The target was a bacterial 3-dehydroquinate dehydratase.

Target sequence: MSKVHLNPKIQVIHGPNLNLLGTRDPSVYGTMTLNGINERLVVLAKENRAELRAFQSNVEGEIINAIHAATGWADGIIINPGAFGVYAYAIADALAGTGLPAIEVQISNVQAREEWRSRSVLSPVIVGYIGGLGWHGYILAVQGLLAVIEQRIGSALIA

Starting minibinder: RRRRRRRDYELIVIFDIGGRRYIYEREFDDDDDDDDDDDYRKKVLKAIEEVFEFFRRVLREAR

Here is the predicted structure of the unmutated complex.
């Protein structure tokens, strides 16, 4: 029915050091690797008639370029900025310039409540934030982003 | 007694939609780990389900 735009397209962007997931301190970060996460997300997207691409970089400029490239393909962005979420205002500017809905994910297993409210420089330009559920935060982000994309398509059809 | 009883994990979900901010928060207490790994998994799955219901509520209210 609402499948006229049949294949929502999601760009996942993983920031610095996320390539090390599953290989460092598994008692703290778990055993799930970034490749494992990406594979699970591709399957989840396919189950929801969506396409998903994932990109990881430790280089801020490469992340910015990936955000720019997403405007030619994606209907939404999921980003875990890693440490860049603390200071990389250029990433925030890039996200704002896309006009795409973006959801931020943080993997942290331990986080003080007050810190999340003020920490991310991305907060003014994202539609959603998920922190503290480890890699399952990506599952939530895919589902949340798909719902946001569907709502925007539905609003455009009704208007 | 336990050196980590205070707070081990915190899930925070924030959505900014329709000019409003919606927040879901949940703390996990991992100091009762006489429960096996299966109990932790159930807590995670329950949290996921609660967040899905939160998504549905947010999108419904933002209309």
């Amino acid at each position: 029915m609402s499948k006229v735009h049949l294949n929502p397209k999601i760009q996942v962007i993983h920031g610095p050091n996320l390539n090390l997931l599953g290989t460092r301190d598994p008692s703290v970060y778990g055993t799930m690797t970034l490749n494992g996460i990406n594979e699970r997300l591709v399957v989840l997207a396919k189950e929801n008639r969506a396409e998903l691409r994932a990109f990881q970089s430790n280089v801020e400029g490469e992340i910015i370029n990936a955000i720019h490239a997403a405007t030619g393909w994606a209907d939404g962005i999921i980003i875990n900025p890693g440490a860049f979420g603390v200071y990389a205002y250029a990433i925030a500017d890039a996200l704002a310039g896309t006009g795409l809905p973006a959801i931020e994910v943080q993997i942290s297993n331990v986080q003080a409540r007050e810190e999340w409210r003020s920490r991310s420089v991305l907060s003014p330009v994202i539609v959603g934030y998920i922190g503290g559920l480890g890699w399952h935060g990506y599952i939530l982000a895919v589902q949340g982003l798909l719902a946001v994309i569907e709502q925007r398509i539905g609003s455009a059809l009704i208007a | 007694r336990r050196r980590r009883r205070r707070r081990d994990y915190e899930l925070i979900v924030i959505f900014d939609i329709g000019g409003r901010r919606y927040i879901y928060e949940r703390e996990f207490d991992d100091d009762d780990d006489d429960d096996d790994d299966d109990d932790y998994r159930k807590k995670v799955l329950k949290a996921i389900e609660e967040v899905f219901e939160f998504f549905r509520r947010v999108l419904r209210e933002a209309r």

All structures and binding effects here are model predictions, and experiments might show otherwise.

The first mutant, Y9H, E10F and F55R, came out far behind the starting design in the prediction. It could not be placed reliably on the target. The binder's loop residue Y9 had rested on target N109, and its helical F55 on target L140, Q143 and G144. Putting a charge on that largely nonpolar surface was plausibly costly, although the edits were not separated.

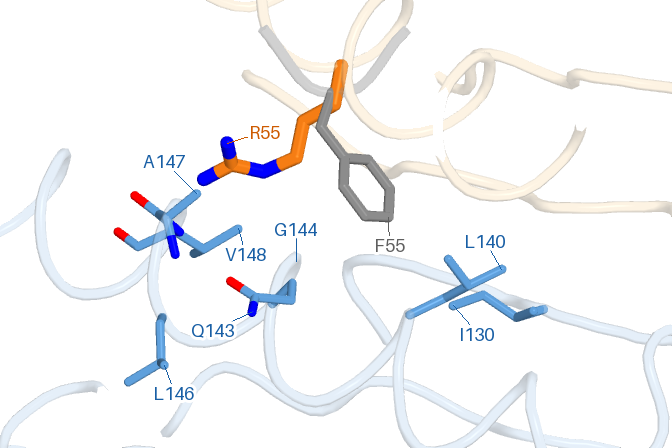
F55R laid onto the earlier pose near target L140, Q143 and G144, with the old side chain gray, the new one orange and target residues blue. Here and below, any dashes link polar atoms that lie close in one sampled model; only those that persist from model to model count as bonds in the text.

With L11F, D16G and I23L, the prediction fell behind the incumbent, still the starting design. No dependable pose emerged. In the binder's first strand, L11 had packed against target L133 and D16 had made a backbone hydrogen bond with target V127. Glycine may have loosened that strand pairing.

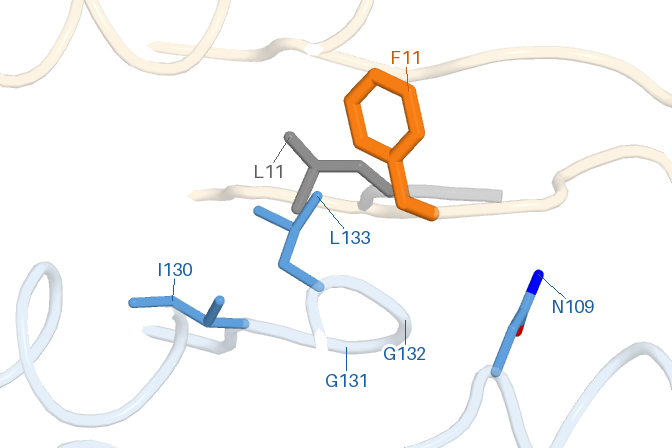
L11F beside target G132 and L133.

E10R, L11A and R63H together finished level with the incumbent and were not kept. The binder's A11 still reached target L133, while R10 and H63 only grazed the target. The pose shifted, gaining packing on target V127 and Q151 but losing some on Y129 and G128, changes that may have offset each other.

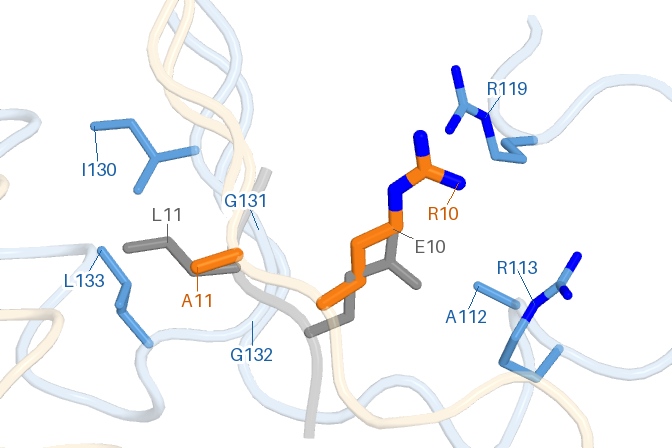
E10R and L11A near target R113, G131 and L133.

The prediction put Y9F, F55Y and A62K far behind. The binding geometry was left uncertain. The edits removed a hydroxyl near target N109, added one against the patch around target L140, and placed a charge near target Q151. Burying the new hydroxyl may have been unfavorable, but Y9 had again changed alongside F55.

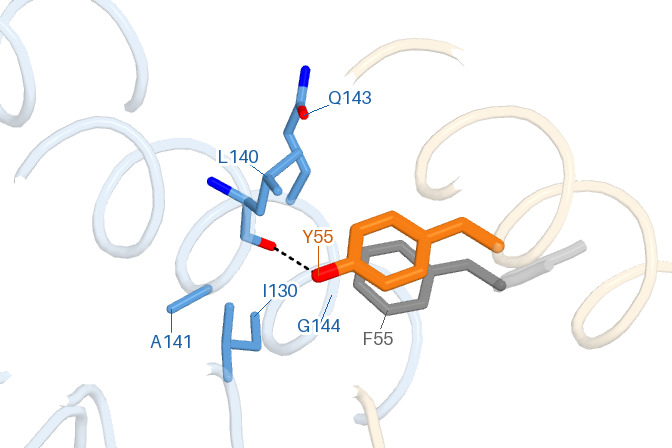
F55Y against target L140, Q143 and G144.

Combining I12F, V13I and E25K left the mutant far behind. It had no trustworthy pose. The binder's I12 and V13 had packed on target W116 and I130, respectively, and E25 in its second strand had formed a salt bridge with target R113. Lysine would be expected to repel that arginine, and the larger side chains may have crowded the strand.

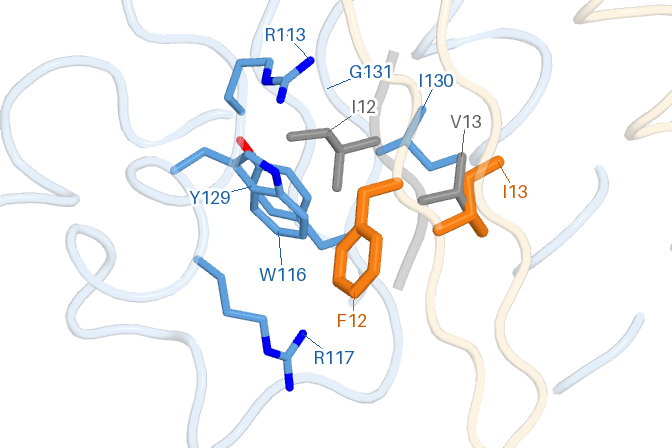
I12F and V13I near target W116, Y129 and I130.

A mutant carrying R4M, R7T and A62R came out behind. Its placement was unresolved. The binder's R4 and R7 had made no persistent target contact and A62 had only brushed target Q151, so the contacts did not explain the loss.

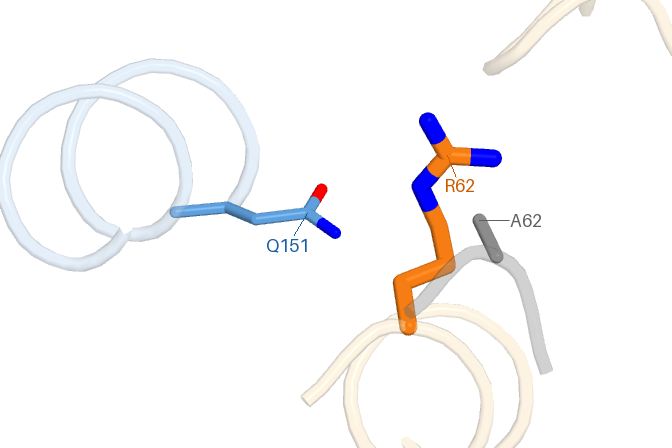
A62R laid onto the earlier pose beside target Q151.

E10I, D16W and L59H landed far behind in the prediction. No reliable complex was obtained. The binder's helical L59 had packed on target A147 and Q151, where a more polar histidine may have fitted poorly. Tryptophan also added considerable bulk where the binder's strand paired with target V127.

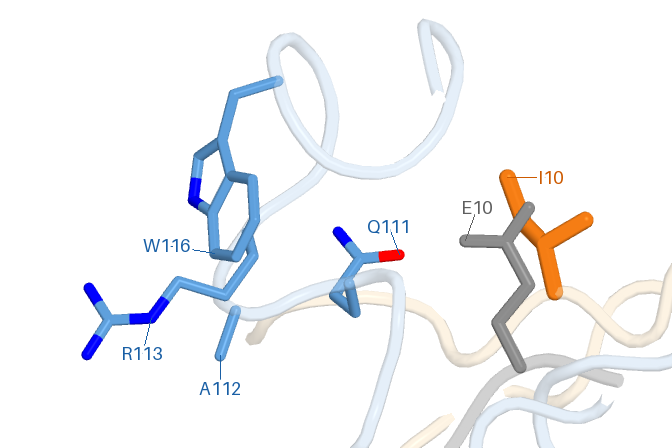
E10I near target A112, R113 and W116.

With E10G, D37N and L59M, the mutant came out ahead and became the incumbent. The binder's M59 kept the contacts with target A147 and Q151 and added V148, suggesting that a longer, flexible nonpolar chain suited this surface. G10 touched the target only lightly, as glutamate had, and N37 made no lasting contact. No edit could be credited individually.

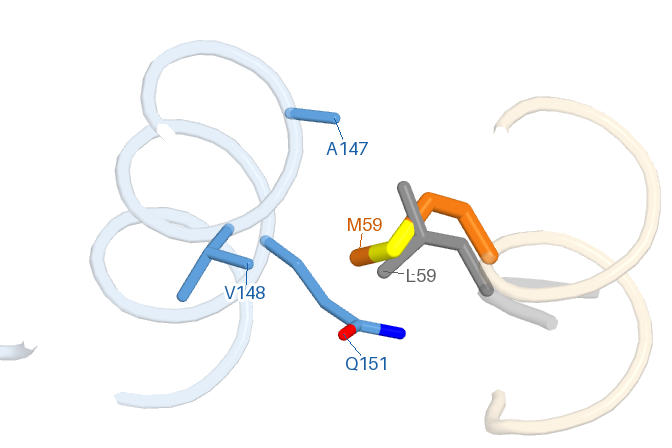
L59M against target A147, V148 and Q151.

Y9Q, I12S and F28E fell far behind the new incumbent. The binder's S12 kept its backbone bond to target G131 and gained a hydrogen bond to N109, but no longer packed on R113 or G131. Its E28 lost the contact with target L133, Q9 lost packing on target V110, and the pose shifted. The new polar bond apparently did not repay the lost packing.

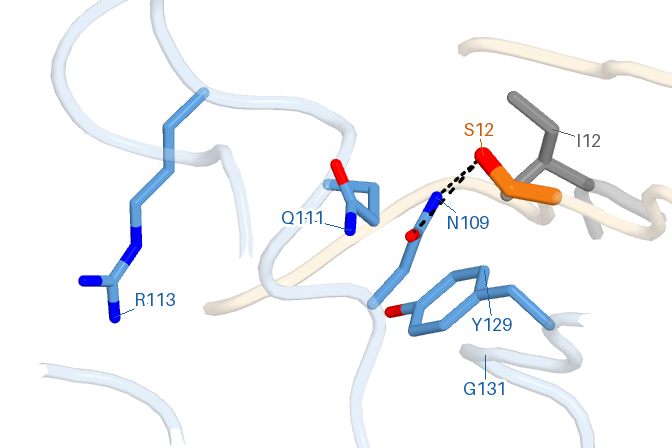
I12S near target N109, R113, Y129 and G131.

The pair F15L and R21E moved ahead in the prediction and was carried forward. In the binder's second strand, R21 had sat close to the like charge of target R117, whereas E21 formed salt bridges with both R113 and R117. L15 gave up the phenylalanine's packing on target I103, G128, G144 and V148. Turning repulsion into attraction was therefore the likelier source of the gain, though it was not tested alone.

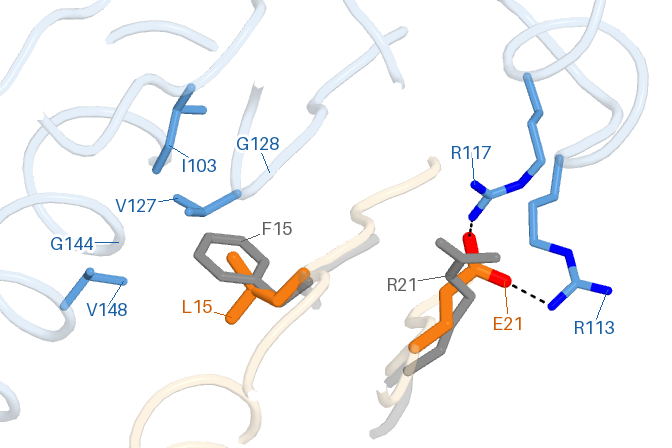
F15L and R21E with target I103, R113, R117 and G128.

For L11F with M59F, the prediction was essentially unchanged, and the incumbent stayed. The binder's F11 held target L133 and exchanged L140 for G132, while F59 held target A147 and V148 but lost Q151. Aromatic rings seemed tolerated at these positions, without a net benefit.

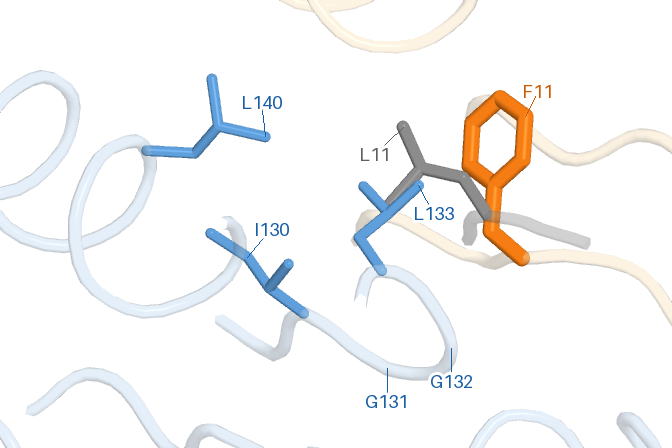
L11F near target G132, L133 and L140.

I12Y, E27R and I48R came out far behind. The binder's Y12 kept its backbone bond but stopped packing on target Y129 and G131, and R27 made no stable contact. Its helical R48 still packed on target H136 and L140 and added a hydrogen bond to H136. A poorly fitting ring and a charge beside target L140 may have outweighed that bond.

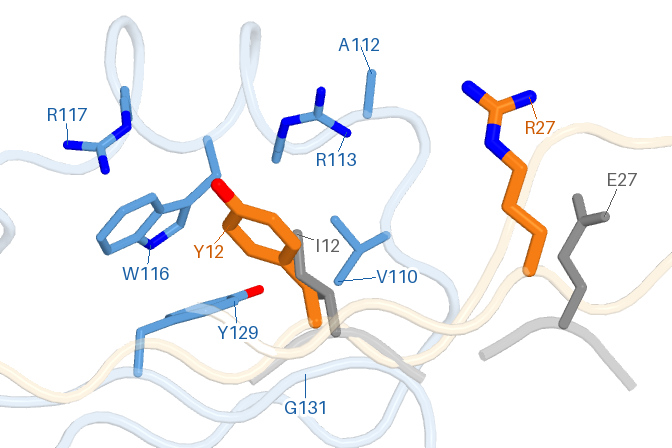
I12Y and E27R with target R113, Y129 and G131.

The mutant with I14L, L15V and E21Q also trailed far behind. Its pose could not be established. The binder's I14 had packed on target R113, W116 and Y129 while bonding to the Y129 backbone, and leucine favors strands less than isoleucine does. Q21 also lacked the charge needed for salt bridges to the target arginines. Either change could have contributed.

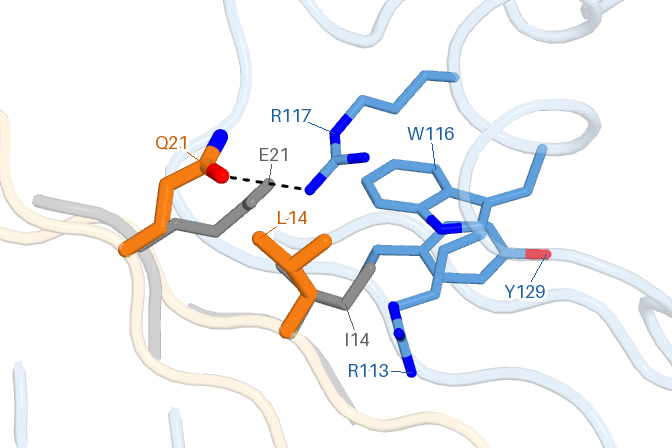
I14L and E21Q near target R113, W116, R117 and Y129.

Y9R, L11A and F28M put the prediction far behind the incumbent. The binder's A11 retained target L133 but lost L140, M28 lost L133, and R9 only skimmed N109. A new backbone hydrogen bond from binder G10 to target N109 evidently did not compensate. Since L11A had been tolerated in an earlier mutant, the other edits or their combination with it probably mattered.

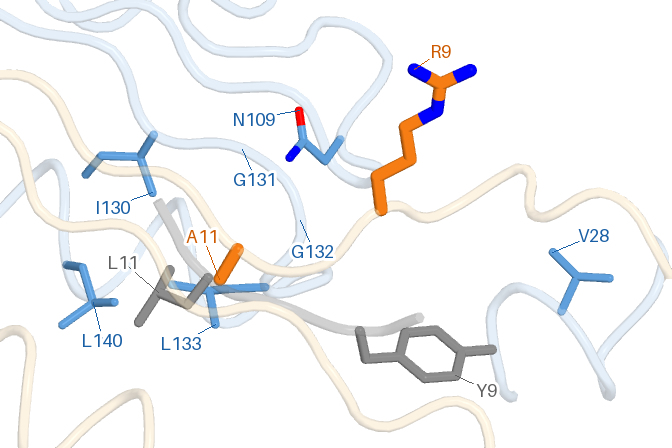
L11A and Y9R near target N109, L133 and L140.

Together, I12L, D16N and F52N came out ahead, giving a new incumbent. The binder's L12 preserved packing on target R113 and Y129 and the backbone bond to G131. N16 kept its backbone bond to target V127 and added packing there. On the binder's helix, N52 replaced packing on target L140 and Q143 with a hydrogen bond to Q143. An amide plausibly suited that polar partner, but each edit's share remained unknown.

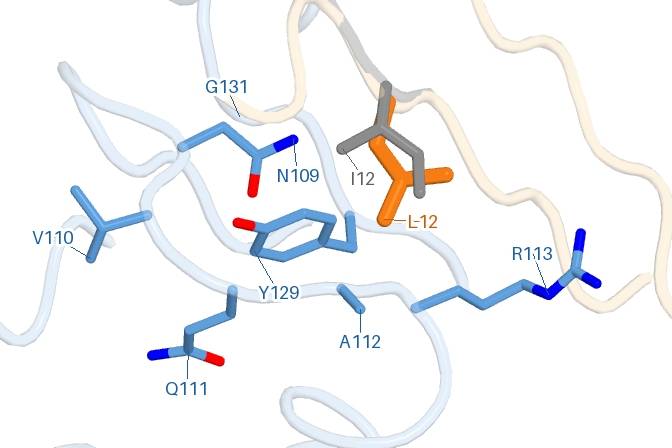
I12L near target R113, Y129 and G131.

Y9A with L11E ended far behind in the prediction. The binder's A9 made only glancing contacts, and E11 stayed on target L133 but lost L140. Packing on target Y129 and H136 also disappeared elsewhere. A carboxylate likely suited the leucine patch poorly, although every mutant that replaced Y9 had fallen far behind, a pattern that the tyrosine's sparse contacts did not explain.

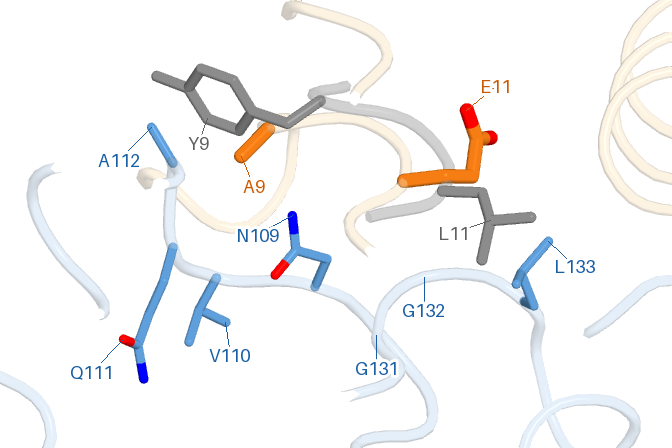
L11E and Y9A near target N109, G132 and L133.

The best design overall carried E10G, I12L, F15L, D16N, R21E, D37N, F52N and L59M. It came out far ahead of the start in the prediction, with a confidently modelled interface.

Final minibinder: RRRRRRRDYGLLVILNIGGREYIYEREFDDDDDDDDNDDYRKKVLKAIEEVNEFFRRVMREAR

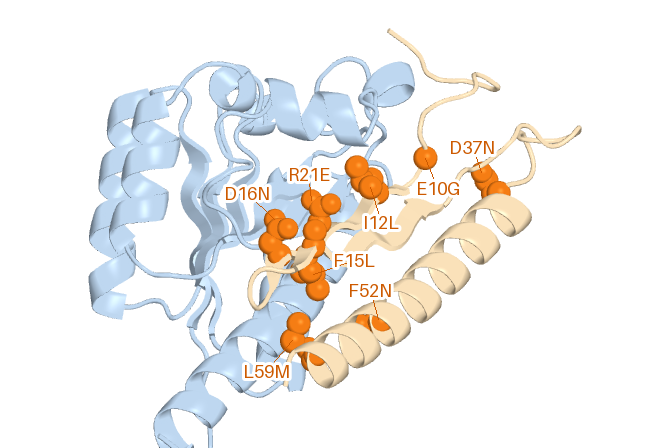
The final complex, with the target pale blue, the binder pale orange and side chains differing from the start as orange spheres.

The predictions favored a binder strand pairing through its backbone at positions 12, 14 and 16 with target G131, Y129 and V127. Medium-sized aliphatic side chains suited binder positions 11 to 14, covering target L133, I130, Y129 and W116, and asparagine suited position 16. Acidic residues at binder positions 21 and 25 complemented target R117 and R113. On the binder's helix, nonpolar V44, I48, V51 and F55 covered the surface around target H136 and L140, N52 offered a hydrogen bond to Q143, and M59 reached A147, V148 and Q151.

Because edits always came in groups, the features to avoid were inferences: charges against the target's leucine patch, loss of the acids facing its arginines, aromatic or small polar residues at binder position 12, and replacement of binder Y9, F28 or F55.